# Fitting a helical minibinder to a DUF3277 protein

How can a small helical protein grip a surface where exposed backbone, charged side chains and nonpolar patches lie side by side? Covering a polar group costs it its water, so the binder must offer a partner in return while also matching the surface in shape. Our target, a DUF3277 domain-containing protein from Bacillales, poses this problem across strands, loops and a short stretch of helix.

Target sequence: MFHTYDASNVSVTINDVILTGFSEDMLEYEKDEDSWTTKVGSQGDVVRSKINNSLATLTVTLLATSPQVPMLEALAQSGEDAKVFVSVSGPVNETITADQAFVKKPATRTYNNEVADRVYELQLVNPTLTSSL

Starting binder, 92 residues: SFKIEKILDKLYEMNDKEEFNKEFLELLLEFADEALQSEDLEEIRDYQAIFARFRSNFIDYNKEEGLYDKEDEEKLDAIKEKFKEKIRELNQ

Every structure and outcome here comes from computation, and none from experiment. Each trial makes substitutions in the baseline, the best design so far, and is compared with it. Residues belong to the binder unless identified as the target's.

## 1. I4→L

I4, in helix 1, has no lasting contact with the target. Does moving its branch point matter?

Prediction: Computed binding is essentially unchanged, and I4 stays. Leucine makes no lasting contact either, so the interface probably cannot tell these isomers apart.

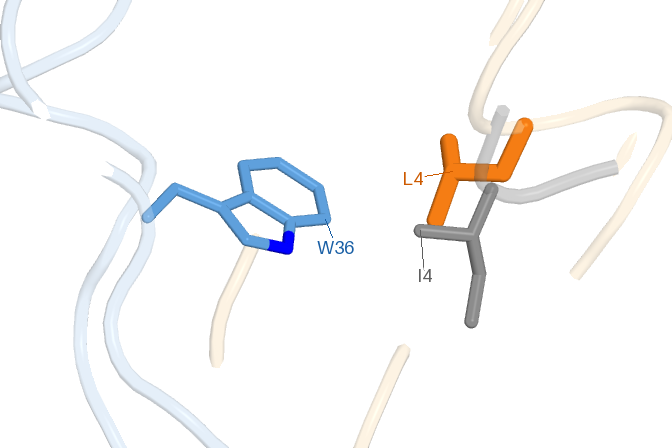
I4→L near target W36, with the old side chain gray, the new one orange and target residues blue. Dashes in these pictures mark polar contacts in a single prediction; the text counts only contacts that most of the models share.

## 2. R53→F

R53, in helix 3, forms a salt bridge with target D34, hydrogen-bonds to the backbone of target N53, and lies against target W36, N53 and L55. Can an aromatic ring replace all that?

Prediction: Predicted binding is stronger, and F53 enters the baseline. The binder resettles with the ring against target N53, S54, L55 and N126. S56 loses its hydrogen bond to target N126, and N57 leaves target I51. A ring is cheaper to bury than a charge, which may outweigh the lost polar bonds.

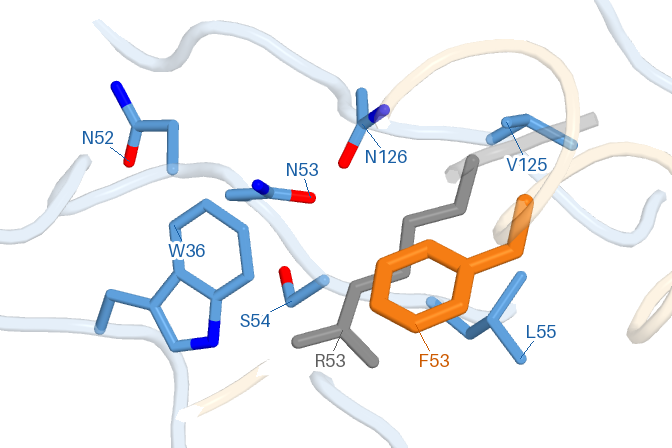
R53→F among target W36, N53, S54, L55 and N126.

## 3. E85→A

E85, in helix 4, holds no steady contact with the target. What happens without its charge?

Prediction: The score shows no real difference, so E85 remains. The binder moves, but alanine also stays clear of the target, suggesting that this charge contributes little.

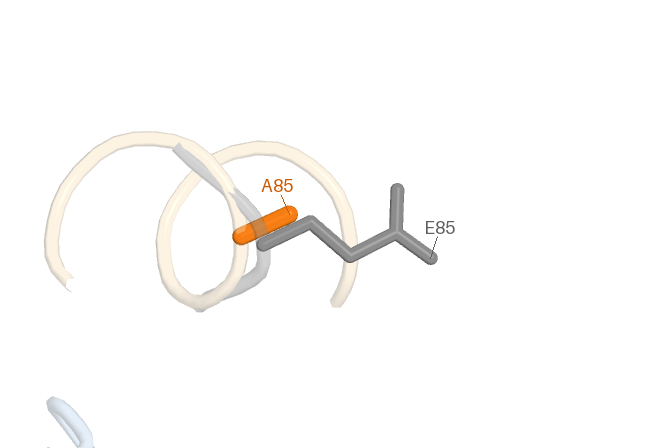
E85→A, with no target residue close enough to draw.

## 4. R45→Q/A49→Y/A52→S

In helix 3, R45 hydrogen-bonds to the backbone of target A76 and K104 and leans on the latter. A49 meets target Q123, and A52 meets target F102. Can this face take a shorter donor, a large ring and a hydroxyl together?

Prediction: The result is a large predicted loss, with no reliable placement of the binder. Tyrosine may overfill the space at 49, though this trial cannot separate the substitutions.

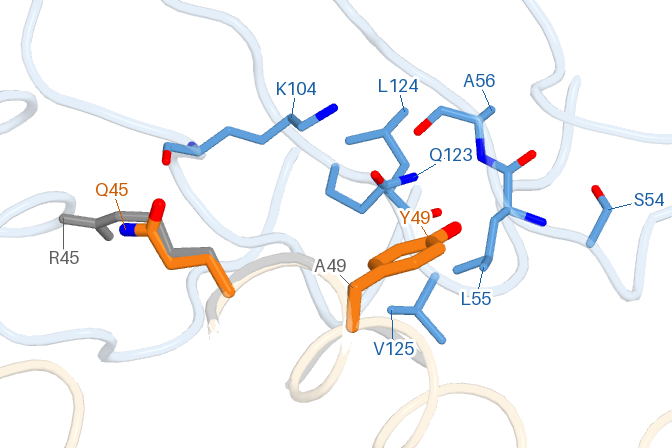
A49→Y and R45→Q overlaid on the baseline pose, near target L55, K104 and Q123.

## 5. R45→Q

What if only R45, with its bonds to the backbone of target A76 and K104, is replaced?

Prediction: Computed binding holds level, and the baseline keeps R45. Glutamine gives up target A76 but retains both the hydrogen bond and the packing at target K104. A neutral donor seems sufficient, which points to the alanine replacements as the trouble in trial 4.

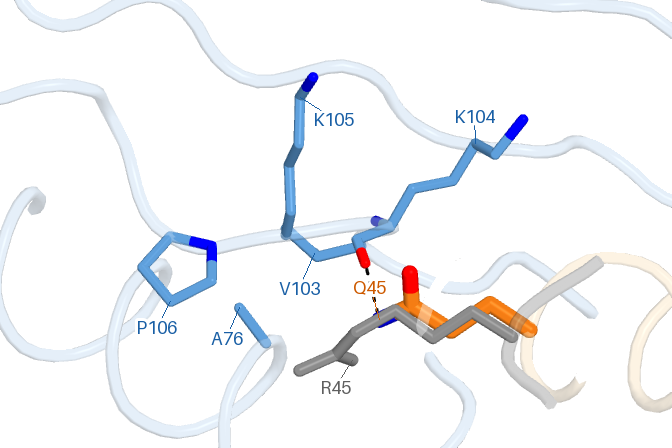
R45→Q beside target A76, V103 and K104.

## 6. E42→D

E42 belongs to helix 3 but does not engage the target. Does a shorter acid make a difference?

Prediction: The substitution is computed to be neutral and is not kept. Aspartate finds no partner either, so length probably matters little here.

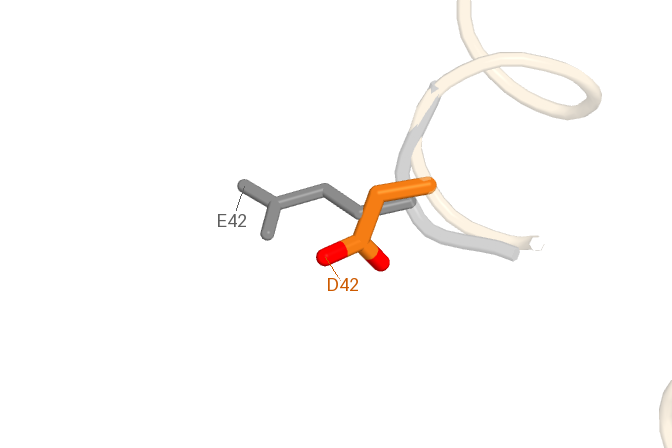
E42→D, with no target residue within drawing range.

## 7. F53→R/K84→H/R88→D

F53 covers target N53, S54, L55 and N126. In helix 4, K84 touches target G79 and forms a salt bridge with target E80, while R88 rests on target S78 and bonds to its backbone. How does this rearrangement of charges fare?

Prediction: It is far inferior by the score. In an altered pose, R53 and H84 bond to the backbone of target I51 and G79 respectively, and D88 bonds to target Q77. L8 and F54 also reach target W36. These contacts apparently cannot repay the lost ring and salt bridge, and an acid near target E80 may add repulsion.

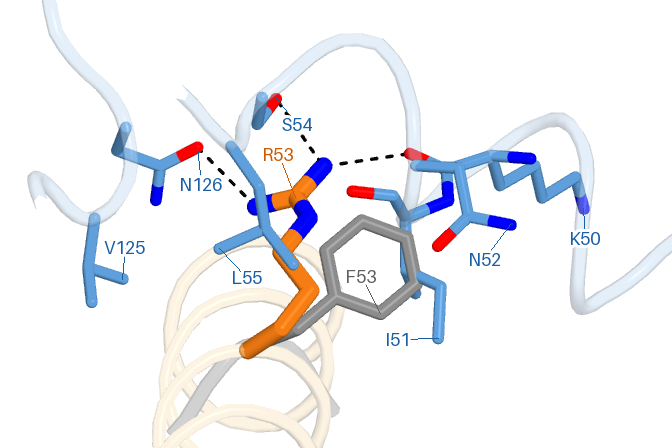
F53→R near target I51, S54, L55 and N126.

## 8. Y12→F/F20→Y/Q48→R

Y12, in helix 1, only grazes target E33, and loop residue F20 has no regular partner. Q48, in helix 3, bonds to the backbone of target G79 and lies against target F102. What comes of moving a hydroxyl and adding a charge?

Prediction: The combination is computed to be unfavorable. Neither new ring engages the target, while R48 keeps glutamine's contacts and adds a salt bridge to target D81. As the binder shifts, R45 gains target K105 but loses target A76, A52 leaves target F102, and I87 leaves target G79. Those losses may outweigh the bridge, but no single substitution can be blamed.

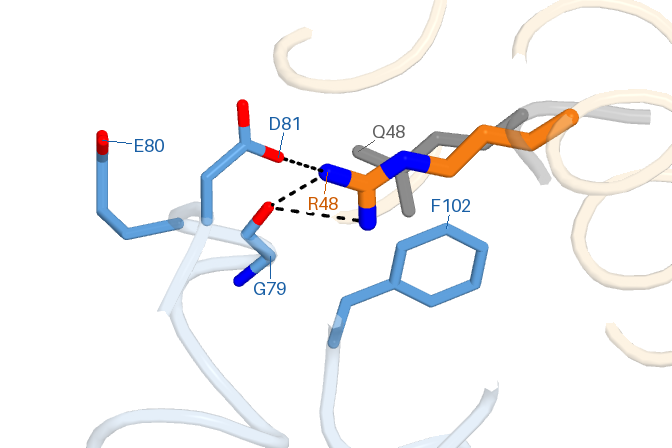
Q48→R beside target G79, D81 and F102.

## 9. A49→D

The methyl group of A49 sits against target Q123. Is there room for a carboxylate?

Prediction: This substitution alone is predicted to weaken binding sharply, leaving no dependable pose. Aspartate is larger than alanine and costly to strip of water. A snug site would explain both this result and the one with tyrosine.

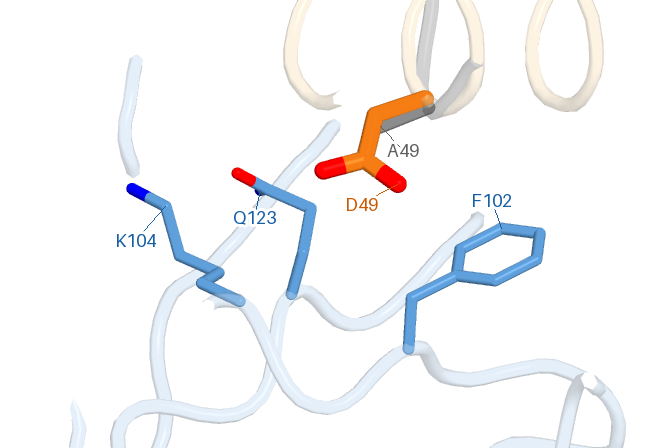
A49→D overlaid on the baseline pose, near target F102, K104 and Q123.

## 10. F20→M/R45→V/N57→L

F20 has no steady partner, R45 bonds to the backbone of target A76 and K104, and N57, in helix 3, hydrogen-bonds to target N126. Can nonpolar side chains serve at all three?

Prediction: Predicted binding is much weaker, and the docking is uncertain. Unlike glutamine, valine has no side-chain donor for the target backbone, and leucine cannot hydrogen-bond to target N126. Either could contribute.

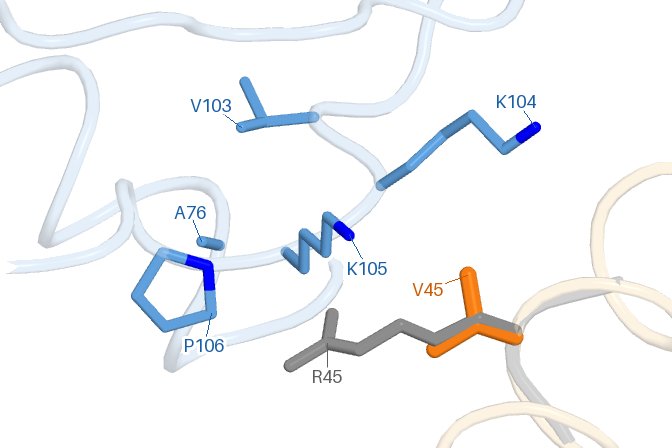
R45→V overlaid on the baseline pose, near target A76 and K104.

## 11. I87→F

I87, in helix 4, nestles against target G79. Does a larger nonpolar group suit this spot?

Prediction: A large predicted loss follows, although the ring spreads across target Q77, S78 and G79. Glycine lets a partner approach closely, and the extra bulk may spoil that fit. Touching more residues need not mean fitting better.

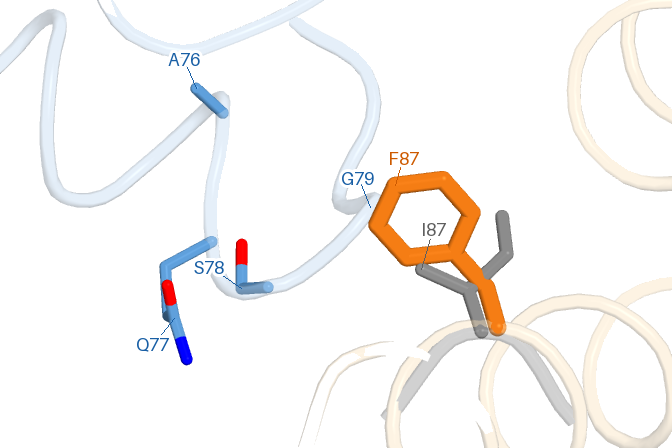
I87→F alongside target Q77, S78 and G79.

## 12. E18→L

Loop residue E18 just brushes target S49 and K50. What does a nonpolar side chain do there?

Prediction: The designs are about equal by the score, and E18 stays. Leucine does reach target I51, but this peripheral contact seems to be worth little.

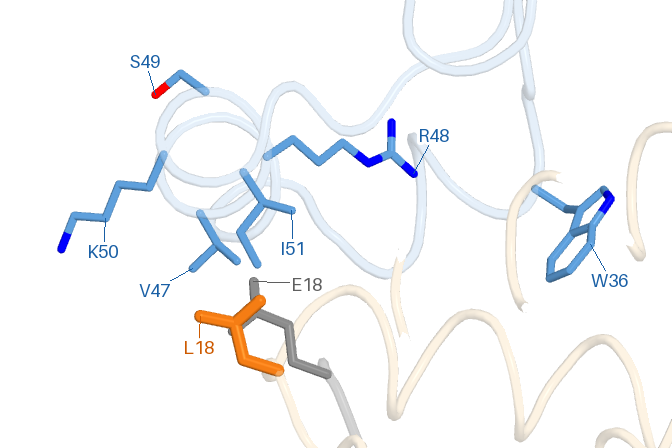
E18→L near target S49, K50 and I51.

## 13. N91→Q

N91, at the end of helix 4, touches target Q77 and hydrogen-bonds to its backbone. Does one extra methylene matter?

Prediction: The longer amide is computed to be unfavorable. Glutamine makes the same contacts from a shifted pose, so the contacts alone do not explain the result.

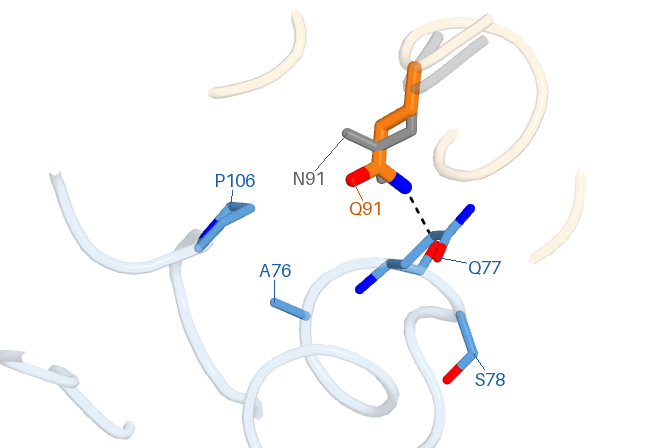
N91→Q near target A76, Q77 and P106.

## 14. E18→Q

E18 still sits at the fringe of target S49 and K50. What if it keeps its shape but loses its charge?

Prediction: There is no clear predicted change, and the baseline stands. Glutamine makes no steady contact. Together with the leucine result, this suggests a tolerant position.

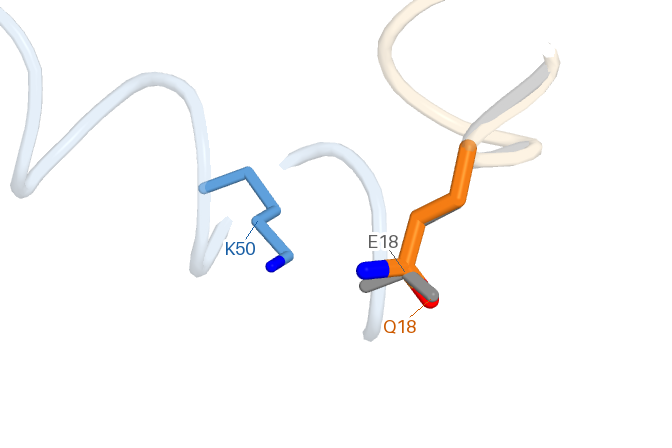
E18→Q near target K50.

## 15. N15→K/F20→W/A52→V

Neither N15, in helix 1, nor F20 holds on to the target, while A52 touches target F102. Can all three grow?

Prediction: The variant is computed to be strongly unfavorable and has no trustworthy pose. Valine is a plausible cause, since it branches right at the interface and suits helices less well than alanine, but it is not tested alone.

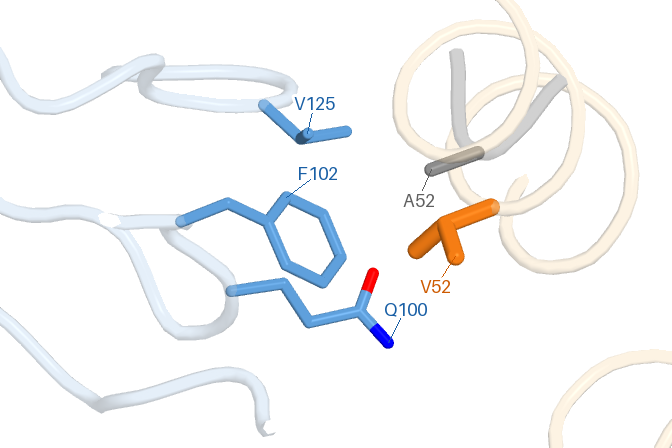
A52→V near target Q100, F102 and V125.

## 16. Q48→Y/F53→N/S56→F

Along helix 3, Q48 engages target G79 and F102, F53 covers the stretch around target L55, and S56 skims target V125 and N126. What happens when the aromatic bulk is redistributed?

Prediction: Predicted binding is far weaker, with no convincing arrangement of the complex. Asparagine gives up the ring at 53, and the new rings may crowd their neighbors. Their separate effects are unknown.

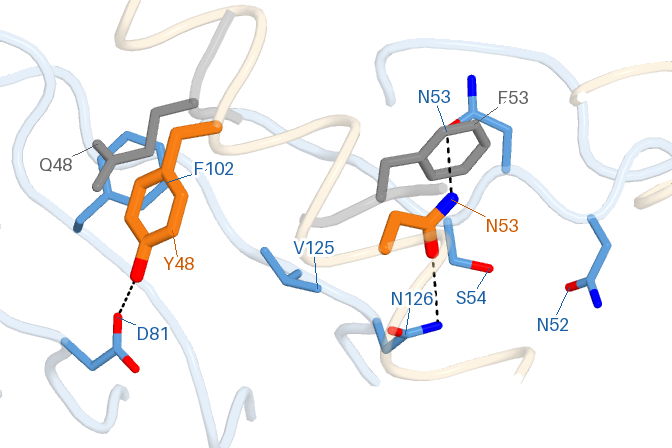
F53→N and Q48→Y near target N53, S54, D81 and F102.

## 17. E18→W/A49→Y/N57→Y

E18 hardly reaches the target, A49 meets target Q123, and N57 bonds to target N126. Can the interface house three more aromatic side chains?

Prediction: This design is much inferior by the score, and its position on the target is unresolved. Crowding at 49 would fit trials 4 and 9, although the other substitutions may share responsibility.

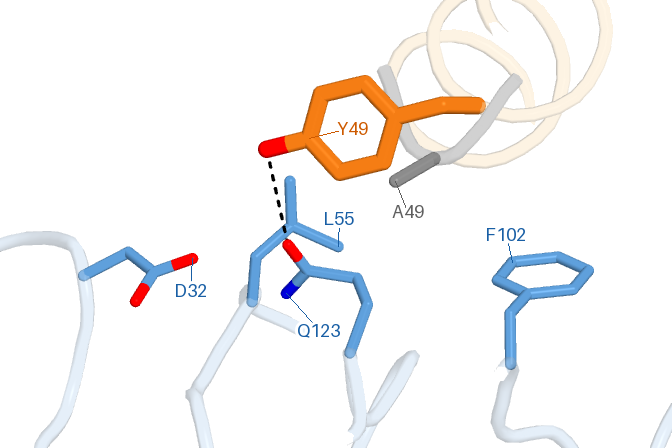
A49→Y near target L55, F102 and Q123.

## 18. F53→I/K80→T/R88→Y

F53 lies over target L55 and its neighbors. In helix 4, K80 forms a salt bridge with target D81, and R88 bonds to the backbone of target S78. Can a branched chain replace the ring while two positive charges go?

Prediction: The set is predicted to weaken binding greatly, and no credible pose emerges. Isoleucine lacks a flat face, and helix 4 loses charges that complement the acidic target loop. Both may matter.

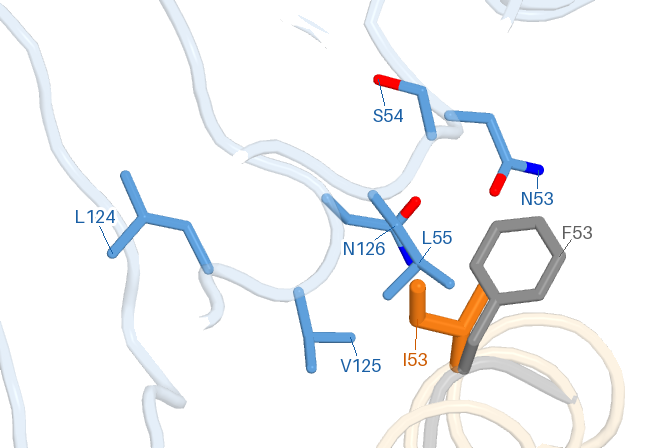
F53→I overlaid on the baseline pose, near target N53, S54, L55 and N126.

## 19. R45→Q/Q48→R/I87→V

R45 bonds to the backbone of target A76 and K104, Q48 engages target G79 and F102, and I87 touches target G79. What if the arginine and glutamine trade places while 87 shrinks?

Prediction: This brings a large predicted gain, and all three substitutions join the baseline. Q45 holds target K104 and adds contact with target F102. R48 keeps glutamine's contacts and bridges to target D81, while V87 still meets target G79.

In the adjusted pose, A49 gains target L55, and A52 moves from target F102 to V125. S56 bonds to target N126 as F53 and N57 let go of it. Perhaps the smaller valine lets helix 4 settle while arginine reaches the acid. Credit belongs to the set, since R45→Q is neutral alone and Q48→R also appears in trial 8's predicted loss.

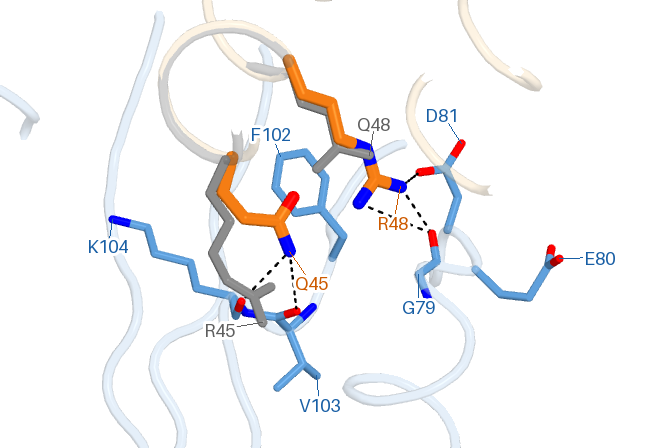
R45→Q and Q48→R near target G79, D81, F102 and K104.

## What this target asks of a binder

The best design carries R45→Q/Q48→R/R53→F/I87→V. It has a confidently modelled interface and is far superior to the start by the score.

Final binder: SFKIEKILDKLYEMNDKEEFNKEFLELLLEFADEALQSEDLEEIQDYRAIFAFFRSNFIDYNKEEGLYDKEDEEKLDAIKEKFKEKVRELNQ

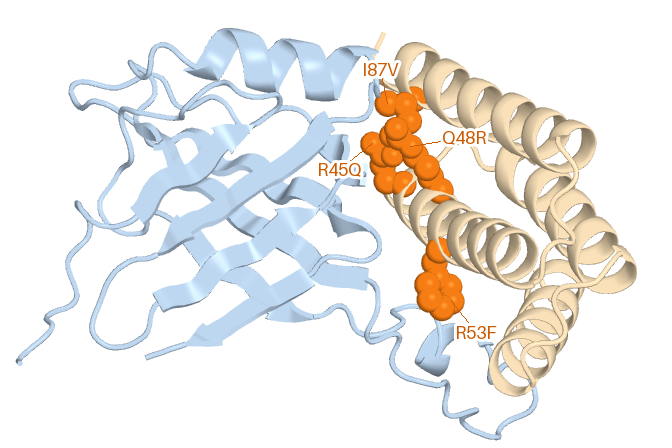
The final complex, with the target pale blue, the binder pale orange and side chains that differ from the start as orange spheres.

Helices 3 and 4 carry most of the interface, while L8 and Y12 rest on target W36. On helix 3, the predictions favor a hydrogen-bond donor at 45 for the backbone of target K104, alanines at 49 and 52, and phenylalanine at 53 over target L55. S56 supplies a bond to target N126. Arginine at 48, facing target D81, is favored in the company of Q45 and V87.

On helix 4, they favor a compact nonpolar residue at 87 against target G79 and asparagine at 91 near target A76 and Q77. They also favor keeping K80, K84 and R88 opposite target E80 and D81, although these are only ever changed in combinations.

The clearest things to avoid are an acid at 49, a ring at 87 and a longer amide at 91. Bulk at 49 or 52 is also suspect. The substitutions tried singly at 4, 18, 42 and 85 leave predicted binding much as it is.